Side-chain changes in a minibinder against a Mycena Y3-like protein

The target is the glycan binding protein Y3-like domain-containing protein from Mycena.

Target sequence: MVYKVNNPYLSDRFCALTNSFCQSFALNLAALALLITPSLGQLDTVCNPGGTMGSCADFITTFCTSIASEVIAPGDSAQRCFTASTATLKCDFTALNTHNVSNSISVTNCENALTSVNATCPLGGWGQVSGAPFRFFGDPNTGPCGGSCGN

Starting binder: QYLNYDGKIFPFRVKDKNGKYRTVIVNIDKEKKIVTVESSGFDSSIEEIVKQIAKEFDAEEVIIKPL

Backbone model:
């Protein structure tokens, strides 16, 4: 569906709509655990054409393990934010269920997708194993987490 | 500091009219004045949020497509 909008003037309400809680979990690091299936489909990777340069590699395993037990409803997501040690960079991660049934992430798919995003997308982006239900977003931003509007 | 949303493909979590969470994927192209929104479902509550996003980024066109 395509439609046009006229001369919109906006308040700062966009910030309130996009503000997500950043949660740091000082949680048990689960082992990488699962066997990788070499017959998996293609890993789709899409880079942000703009944004903040940065690397979120240090947080990928922590993110993927922190959400592994969550059952995520269709069209919903799990989101986490991590502040880099310098506190000038933060990393916003999202695991989005793109299918029509509730599911939990594959830690292997999560780590593979986000590692590919980090390696190929200096401004962040998303990755998804073809045919798998979850799309994984990795997004470096000016931080720390929990800043004012927009984080 | 505000996040720079121009050129980003960013997901954010919203409530639909029934109070259920959905995550919409928004891509903003300020140069072309196009906002693309992907979601597993739309209702009047989500459409209002999409209109607010389009206004914020001075979009002339909004493209809505399924996940």
């Amino acid at each position: 569906m395509v439609y046009k909008v006229n001369n919109p003037y906006l308040s700062d309400r966009f910030c309130a709509l996009t503000n997500s809680f950043c949660q740091s979990f000082a949680l048990n690091l689960a082992a990488l655990a699962l066997l990788i299936t070499p017959s998996l489909g293609q890993l789709d990777t899409v880079c942000n054409p703009g944004g903040t340069m940065g690397s979120c590699a240090d947080f990928i395993t922590t993110f993927c393990t922190s959400i592994a037990s969550e059952v995520i409803a269709p069209g919903d997501s799990a989101q986490r934010c991590f502040t880099a040690s310098t506190a000038t960079l933060k990393c916003d991660f999202t695991a989005l269920n793109t299918h029509n049934v509730s599911n939990s992430i594959s830690v292997t798919n999560c780590e593979n997708a986000l590692t590919s995003v980090n390696a190929t997308c200096p401004l962040g982006g998303w990755g998804q194993v073809s045919g798998a239900p979850f799309r994984f977003f990795g997004d470096p931003n000016t931080g720390p987490c929990g800043g004012s509007c927009g984080n | 500091q505000y996040l720079n949303y121009d050129g980003k493909i960013f997901p954010f979590r919203v409530k639909d009219k029934n109070g259920k969470y959905r995550t919409v994927i928004v891509n903003i192209d300020k140069e072309k004045k196009i906002v693309t929104v992907e979601s597993s479902g739309f209702d009047s509550s989500i459409e209002e949020i999409v209109k607010q996003i389009a206004k914020e980024f001075d979009a002339e066109e909004v493209i809505i497509k399924p996940l």

Every structure and effect on binding here is a computational prediction, not a measurement.

Variant 1. R22K/S39D changes two strand residues of the starting binder: R22 grazes target G75, and S39 makes no lasting contact. The pair is a predicted gain for binding and becomes the reference. K22 brushes target G75 and D76, while D39 stays free. The binder shifts, adding a hydrogen bond from Y5 to target N141 and packing F42 against target P74 and T98, but losing backbone bonds to target G50 and N48. The benefit may come from this reseating.

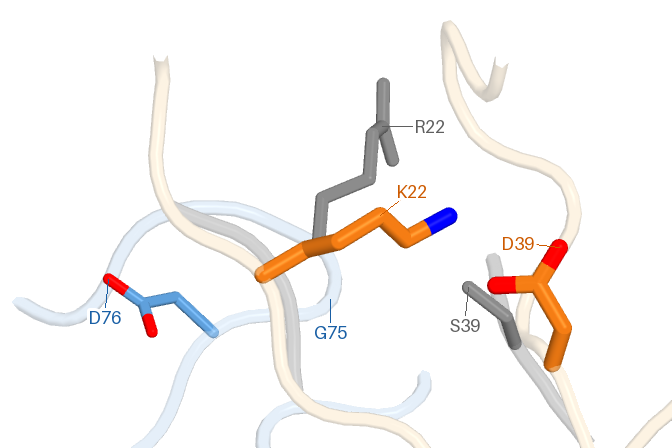
R22K/S39D near target G75 and D76, with old side chains gray, new ones orange and target residues blue. Only one of the repeated predictions is pictured each time, with dashes for its possible hydrogen bonds; some don't hold up in repeat predictions, and the text doesn't count them.

Variant 2. E38L/E47A replaces strand residue E38, which forms a salt bridge with target R135, and helix residue E47, which has no stable partner. It leaves a much weaker binder in the prediction. The variant cannot be placed reliably. Leucine cannot pair with arginine's charge, so the missing bridge is the likelier cause.

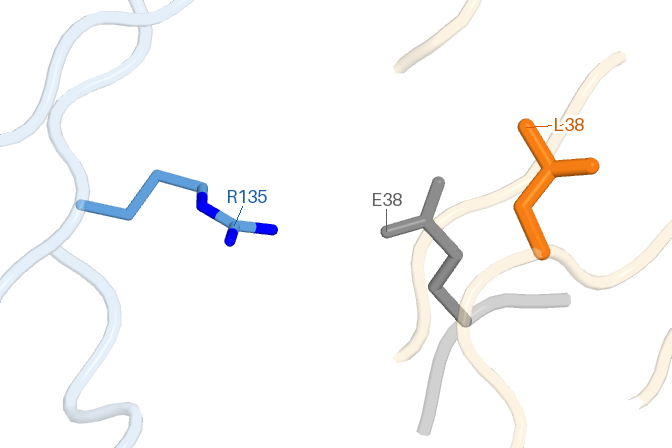
E38L beside target R135.

Variant 3. I25L/I46D alters I25, a strand residue lying against target L96, R135 and F137, and I46, a helix residue with no persistent contact in this reference. Our calculations indicate that it strongly disfavors complex formation. L25 keeps only F137, the pose moves, and binder F42 leaves target T98, H99 and N100. Leucine's different branching may fit the patch poorly, though the new charge at 46 could also contribute.

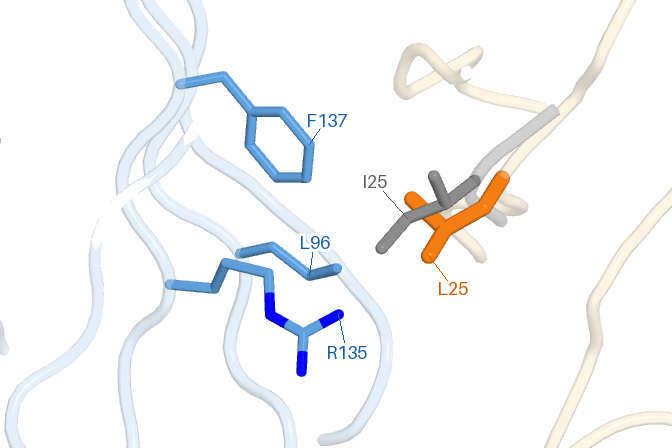
I25L with target L96, R135 and F137.

Variant 4. Y5F/I64S removes the hydroxyl from loop residue Y5, which rests against and hydrogen-bonds to target N141, and shrinks strand residue I64, here without a regular partner. The model says it weakens the interface. Neither new residue holds a contact. Losing the hydroxyl plausibly releases N141, but the effect of S64 cannot be separated out.

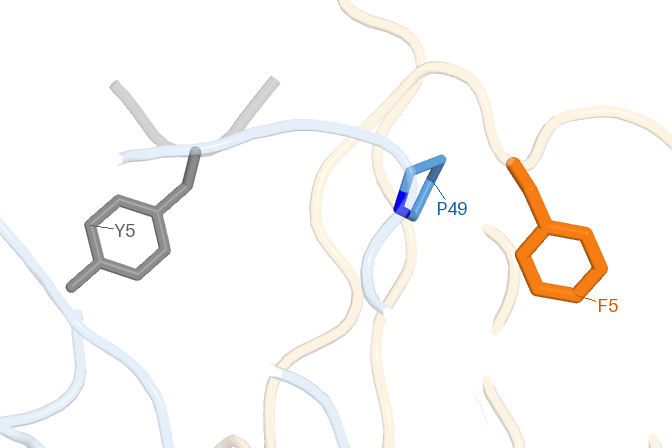
Y5F near target P49, with the old binder laid onto the new pose.

Variant 5. F42A/I64L trims the loop ring that lies across target P74, G75, T98, H99 and N100, and again replaces I64. With these changes, the binder is expected to grip the target far worse. No dependable placement emerges. Alanine is probably too small to span the two target loops that phenylalanine covers.

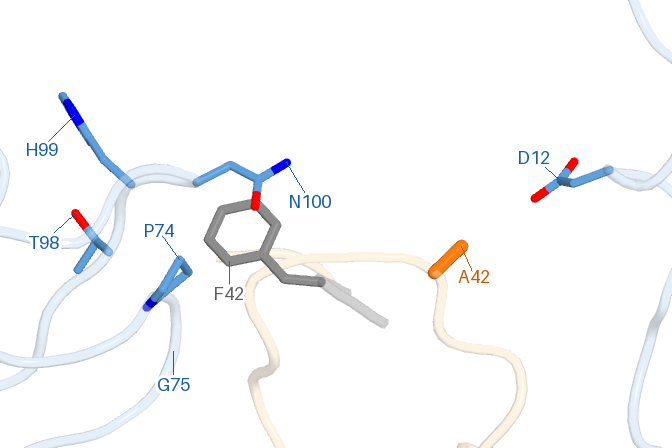
F42A on the earlier pose, with target D12, P74, G75, T98, H99 and N100.

Variant 6. S40D/V62Q changes loop residue S40, which skims target G75, and strand residue V62, which has no lasting contact at this stage. This is a large predicted loss for binding. The binding mode becomes uncertain, and the sparse original contacts do not explain why.

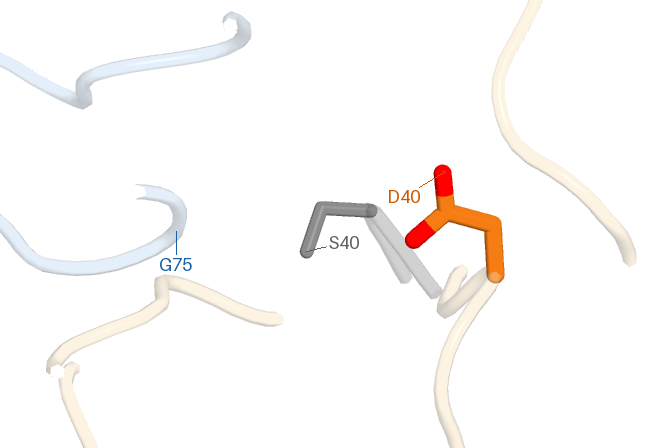
S40D on the earlier pose, near target G75.

Variant 7. E38L/V50E again removes the glutamate paired with target R135, now also charging a helix position without a stable partner. The computed result is a much weaker binder, with no trustworthy pose. Two different companions giving the same outcome point toward E38L, although it is never tried alone.

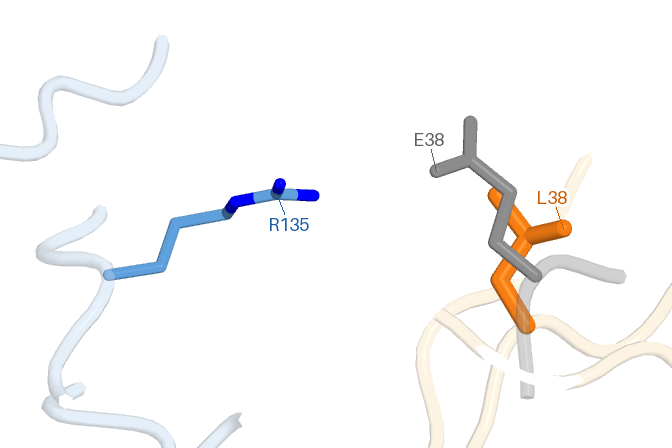
E38L and target R135.

Variant 8. Y5Q/P11H replaces the tyrosine at target N141 and the strand proline nestled against target T94 and F137. Our calculations indicate that it heavily disfavors the complex. The model cannot settle on an arrangement. A larger, polar histidine may not fit where proline sits, and glutamine lacks the tyrosine's flat packing surface; either could matter.

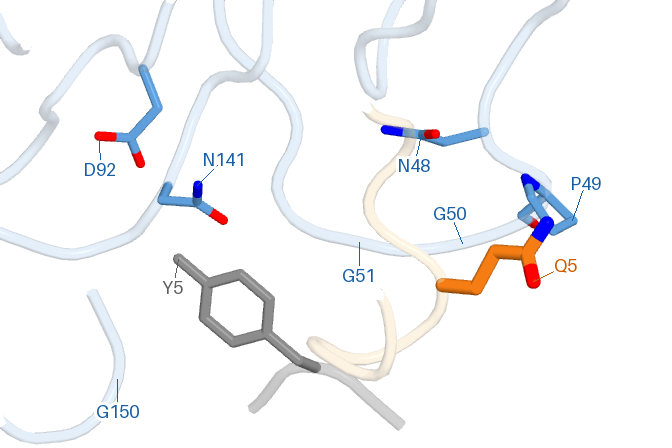
Y5Q on the earlier pose, with target N48, P49, G50, G51, D92, N141 and G150.

Variant 9. I9L/P66K changes loop residue I9, which leans on target P49, and strand residue P66, which has no regular contact. The model says it greatly weakens the interface, leaving the pose in doubt. Leucine may fit differently at P49, or losing proline may loosen the binder's tail, but the contacts do not decide the matter.

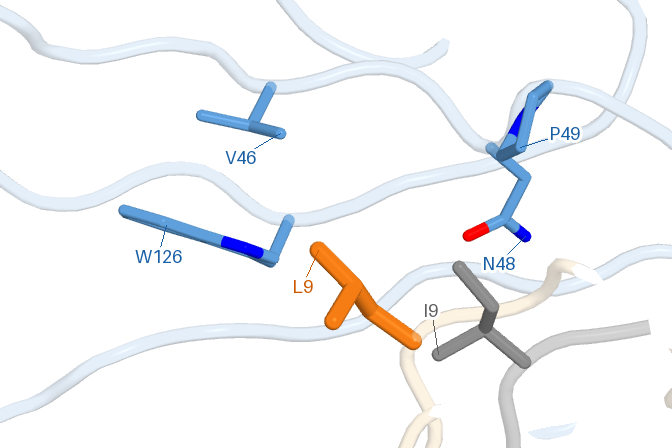
I9L with target V46, N48, P49 and W126.

Variant 10. R13A/S40T/E60Q removes the strand arginine salt-bridged to target D76 and changes two loop residues: S40, at the edge of target G75, and the unpaired E60. The binder is predicted to grip worse. A13 and Q60 hold no contacts, T40 brushes target G75, N97 and T98, and binder K8 gains packing with target N48. These small additions probably fail to repay the lost charge pair.

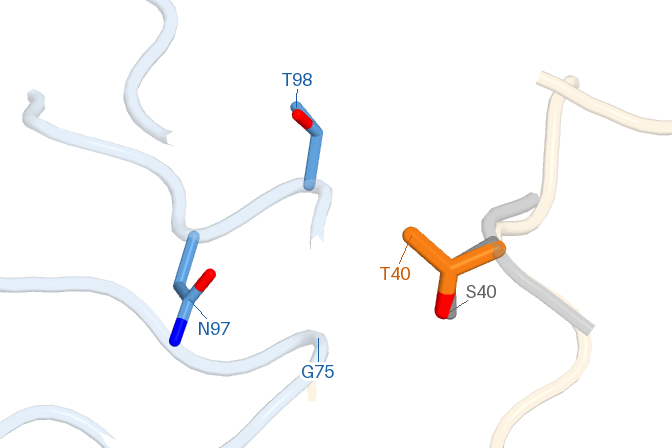
S40T near target G75, N97 and T98.

Variant 11. F10A/Y21L/N27F changes three strand residues, of which only Y21 meets the target, glancing off D76. It is a large predicted gain for binding and becomes the reference. A10 stays free and L21 still grazes D76, but F27 now lies against target P49. Binder G7 and I9 recover their backbone bonds to target G50 and N48, and binder K8 packs against N48, while Y5 gives up its bond to target N141. Aromatic rings pair well with proline, so F27 may steady this loop, though its share is not isolated.

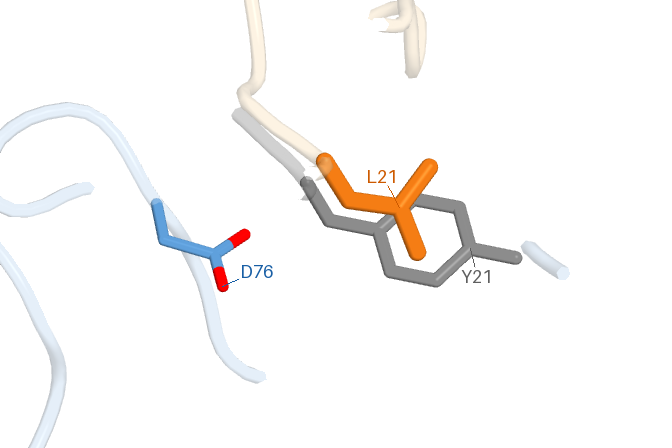
Y21L beside target D76.

Variant 12. I9P/K51E replaces I9, now backbone-bonded to target N48 and touching target P49 and W126, and reverses the charge of unpaired helix residue K51. It leaves a roughly equal binder in the prediction, so the reference stays. P9, which has no amide hydrogen to donate, only skims N48 and P49. The pose shifts, breaking contacts from binder G7, K8 and I25 to target G50, D139 and R135, respectively. A new hydrogen bond and packing between binder T23 and target D76 may compensate.

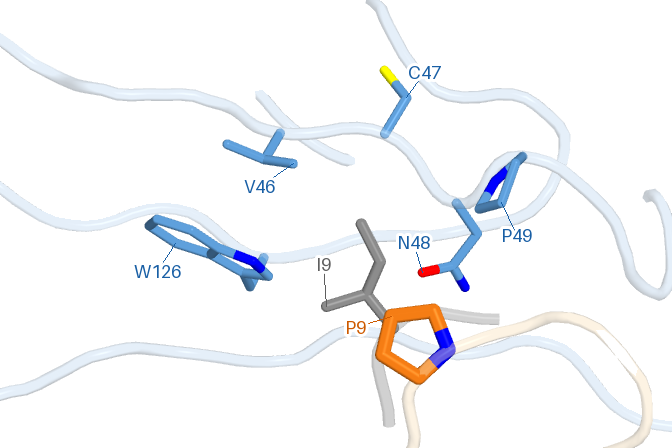
I9P with target V46, C47, N48, P49 and W126.

Variant 13. I25L/D39F revisits the isoleucine against target L96, R135 and F137, and puts a ring at strand position 39, where aspartate has no partner. Our calculations indicate that it strongly disfavors complex formation. No reliable pose remains. Together with variant 3, this suggests that position 25 needs isoleucine's shape as well as its hydrophobicity, though both variants carry a second change.

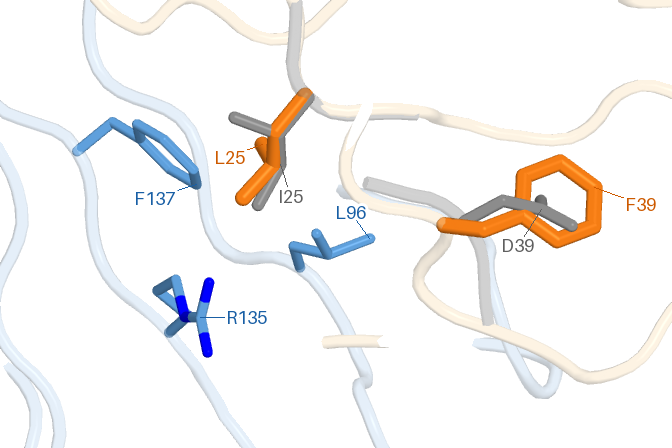
I25L/D39F on the earlier pose, with target L96, R135 and F137.

Variant 14. F42Y/A59V adds a hydroxyl to the ring covering target P74, G75 and T98 to N100, and enlarges A59, a loop residue without lasting contact. The model says it strengthens the interface, and it becomes the reference. Y42 still packs against P74, H99 and N100 and hydrogen-bonds to the backbone of T98 and N100. V59 grazes target V5, and binder Y2 gains contact with target D92. The hydroxyl is the likelier contributor, adding polar anchoring to a ring that already fits.

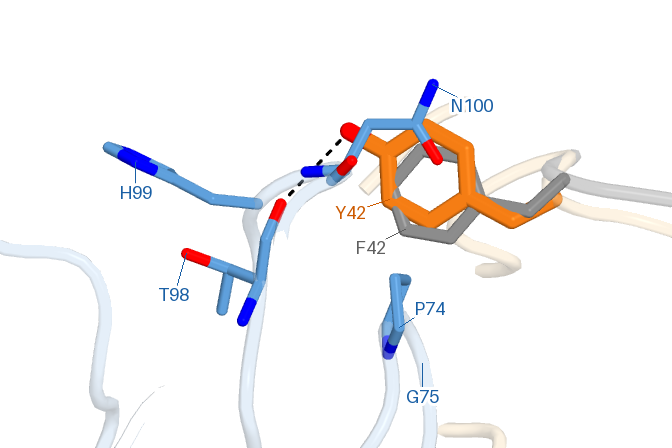
F42Y with target P74, G75, T98, H99 and N100, the old binder laid onto the new pose.

Variant 15. I46S/E47L changes helix neighbors: I46 now rests on target Y3, while E47 has no partner. The binder is expected to grip the target worse. S46 merely brushes target M1 and Y3, L47 finds no contact, and binder Y2 leaves target D92. Serine probably offers too little nonpolar surface for the target's tyrosine ring.

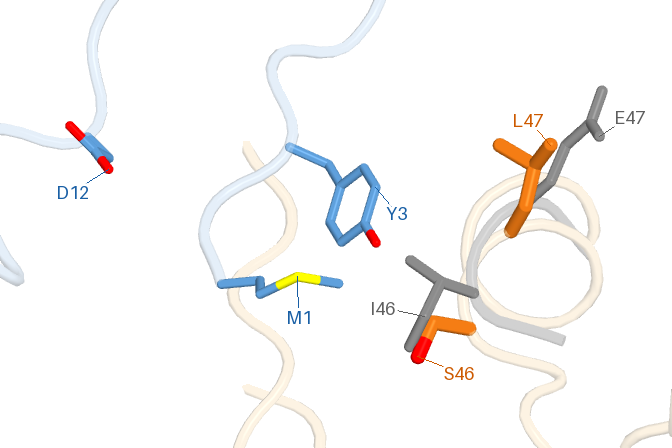
I46S/E47L near target M1, Y3 and D12.

Variant 16. A10F/V59I restores phenylalanine at a strand position without stable target contact and lengthens the valine grazing target V5. It is a large predicted loss for binding, and the placement becomes unreliable. Contacts do not explain this, but the result is consistent with F10A having helped in variant 11.

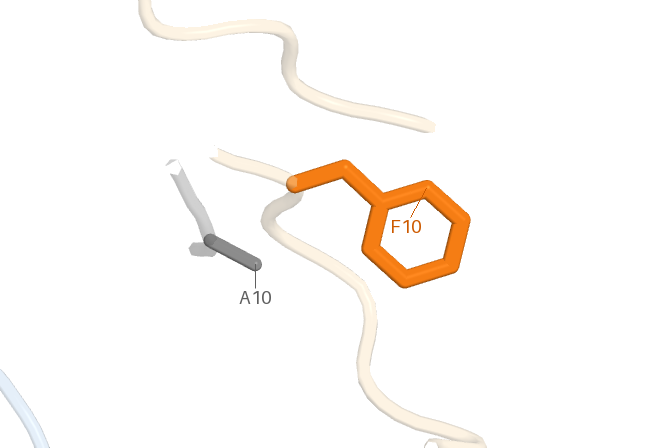
A10F on the earlier pose, with no target residue close enough to draw.

Variant 17. L3I/E47P changes loop residue L3, which lies against target S148 and C149, and the unpaired helix residue E47. It leaves about as good a binder in the model, and the reference stays. I3 only skims target K90, D92, D139 and N141, and binder Y2 leaves D92. New backbone hydrogen bonds from binder Y2 and N4 to target K90 and N141 may offset the lost packing.

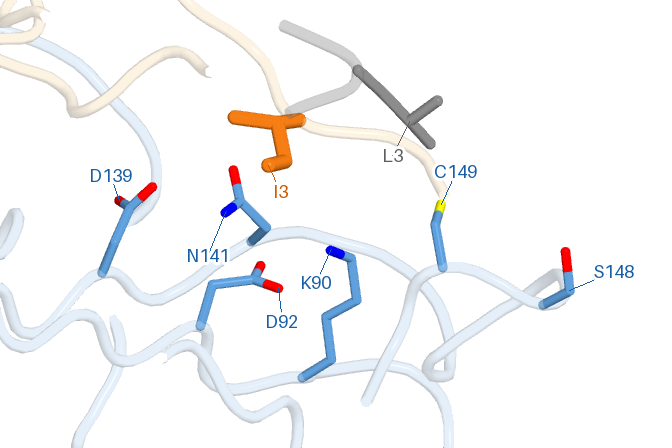
L3I with target K90, D92, D139, N141, S148 and C149.

The best design is variant 14, carrying F10A/Y21L/R22K/N27F/S39D/F42Y/A59V. Its interface is confidently modelled, and it is predicted to bind far better than the start.

Final binder: QYLNYDGKIAPFRVKDKNGKLKTVIVFIDKEKKIVTVEDSGYDSSIEEIVKQIAKEFDVEEVIIKPL

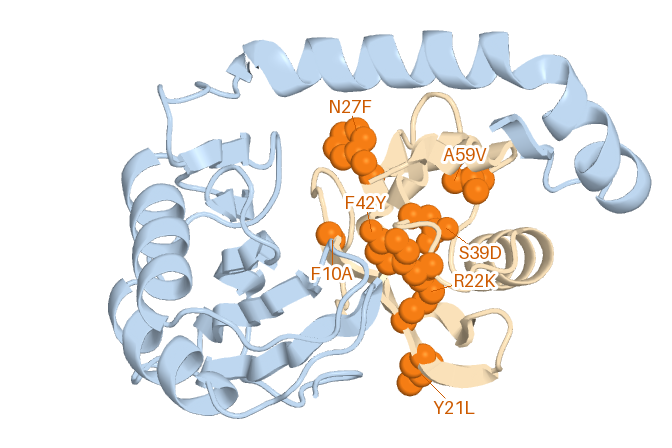
The final complex, with the target pale blue, the binder pale orange and changed side chains as orange spheres.

The predictions favor a binder that covers the target's strand face with closely fitted nonpolar side chains: P11 against target T94 and F137, and I25 against target L96, R135 and F137. Around these, they favor complementary charges, with binder E38 opposite target R135 and R13 opposite target D76. Binder K8 and E61 also pair with target D139 and K4, though neither is varied.

At the edges, the models prefer aromatic rings: F27 against target P49, and Y42 between target P74 and the T98 to N100 loop, where it also bonds to the backbone. Nonpolar I46 and V50 cover target Y3. Backbone hydrogen bonds join binder G7, I9 and T23 to target G50, N48 and G75, and binder E60, V62 and I64 to target V5, Y3 and M1.

The predictions argue against removing the charges at binder positions 13 and 38, leucine at 25, a small residue at 42, polar residues at 46 and, more tentatively, a bulky one at 10. Binder positions 3 and 9 can trade contacts at little computed cost, although the variant with leucine at 9 fares badly. Because every variant combines changes, each single-position preference remains an inference.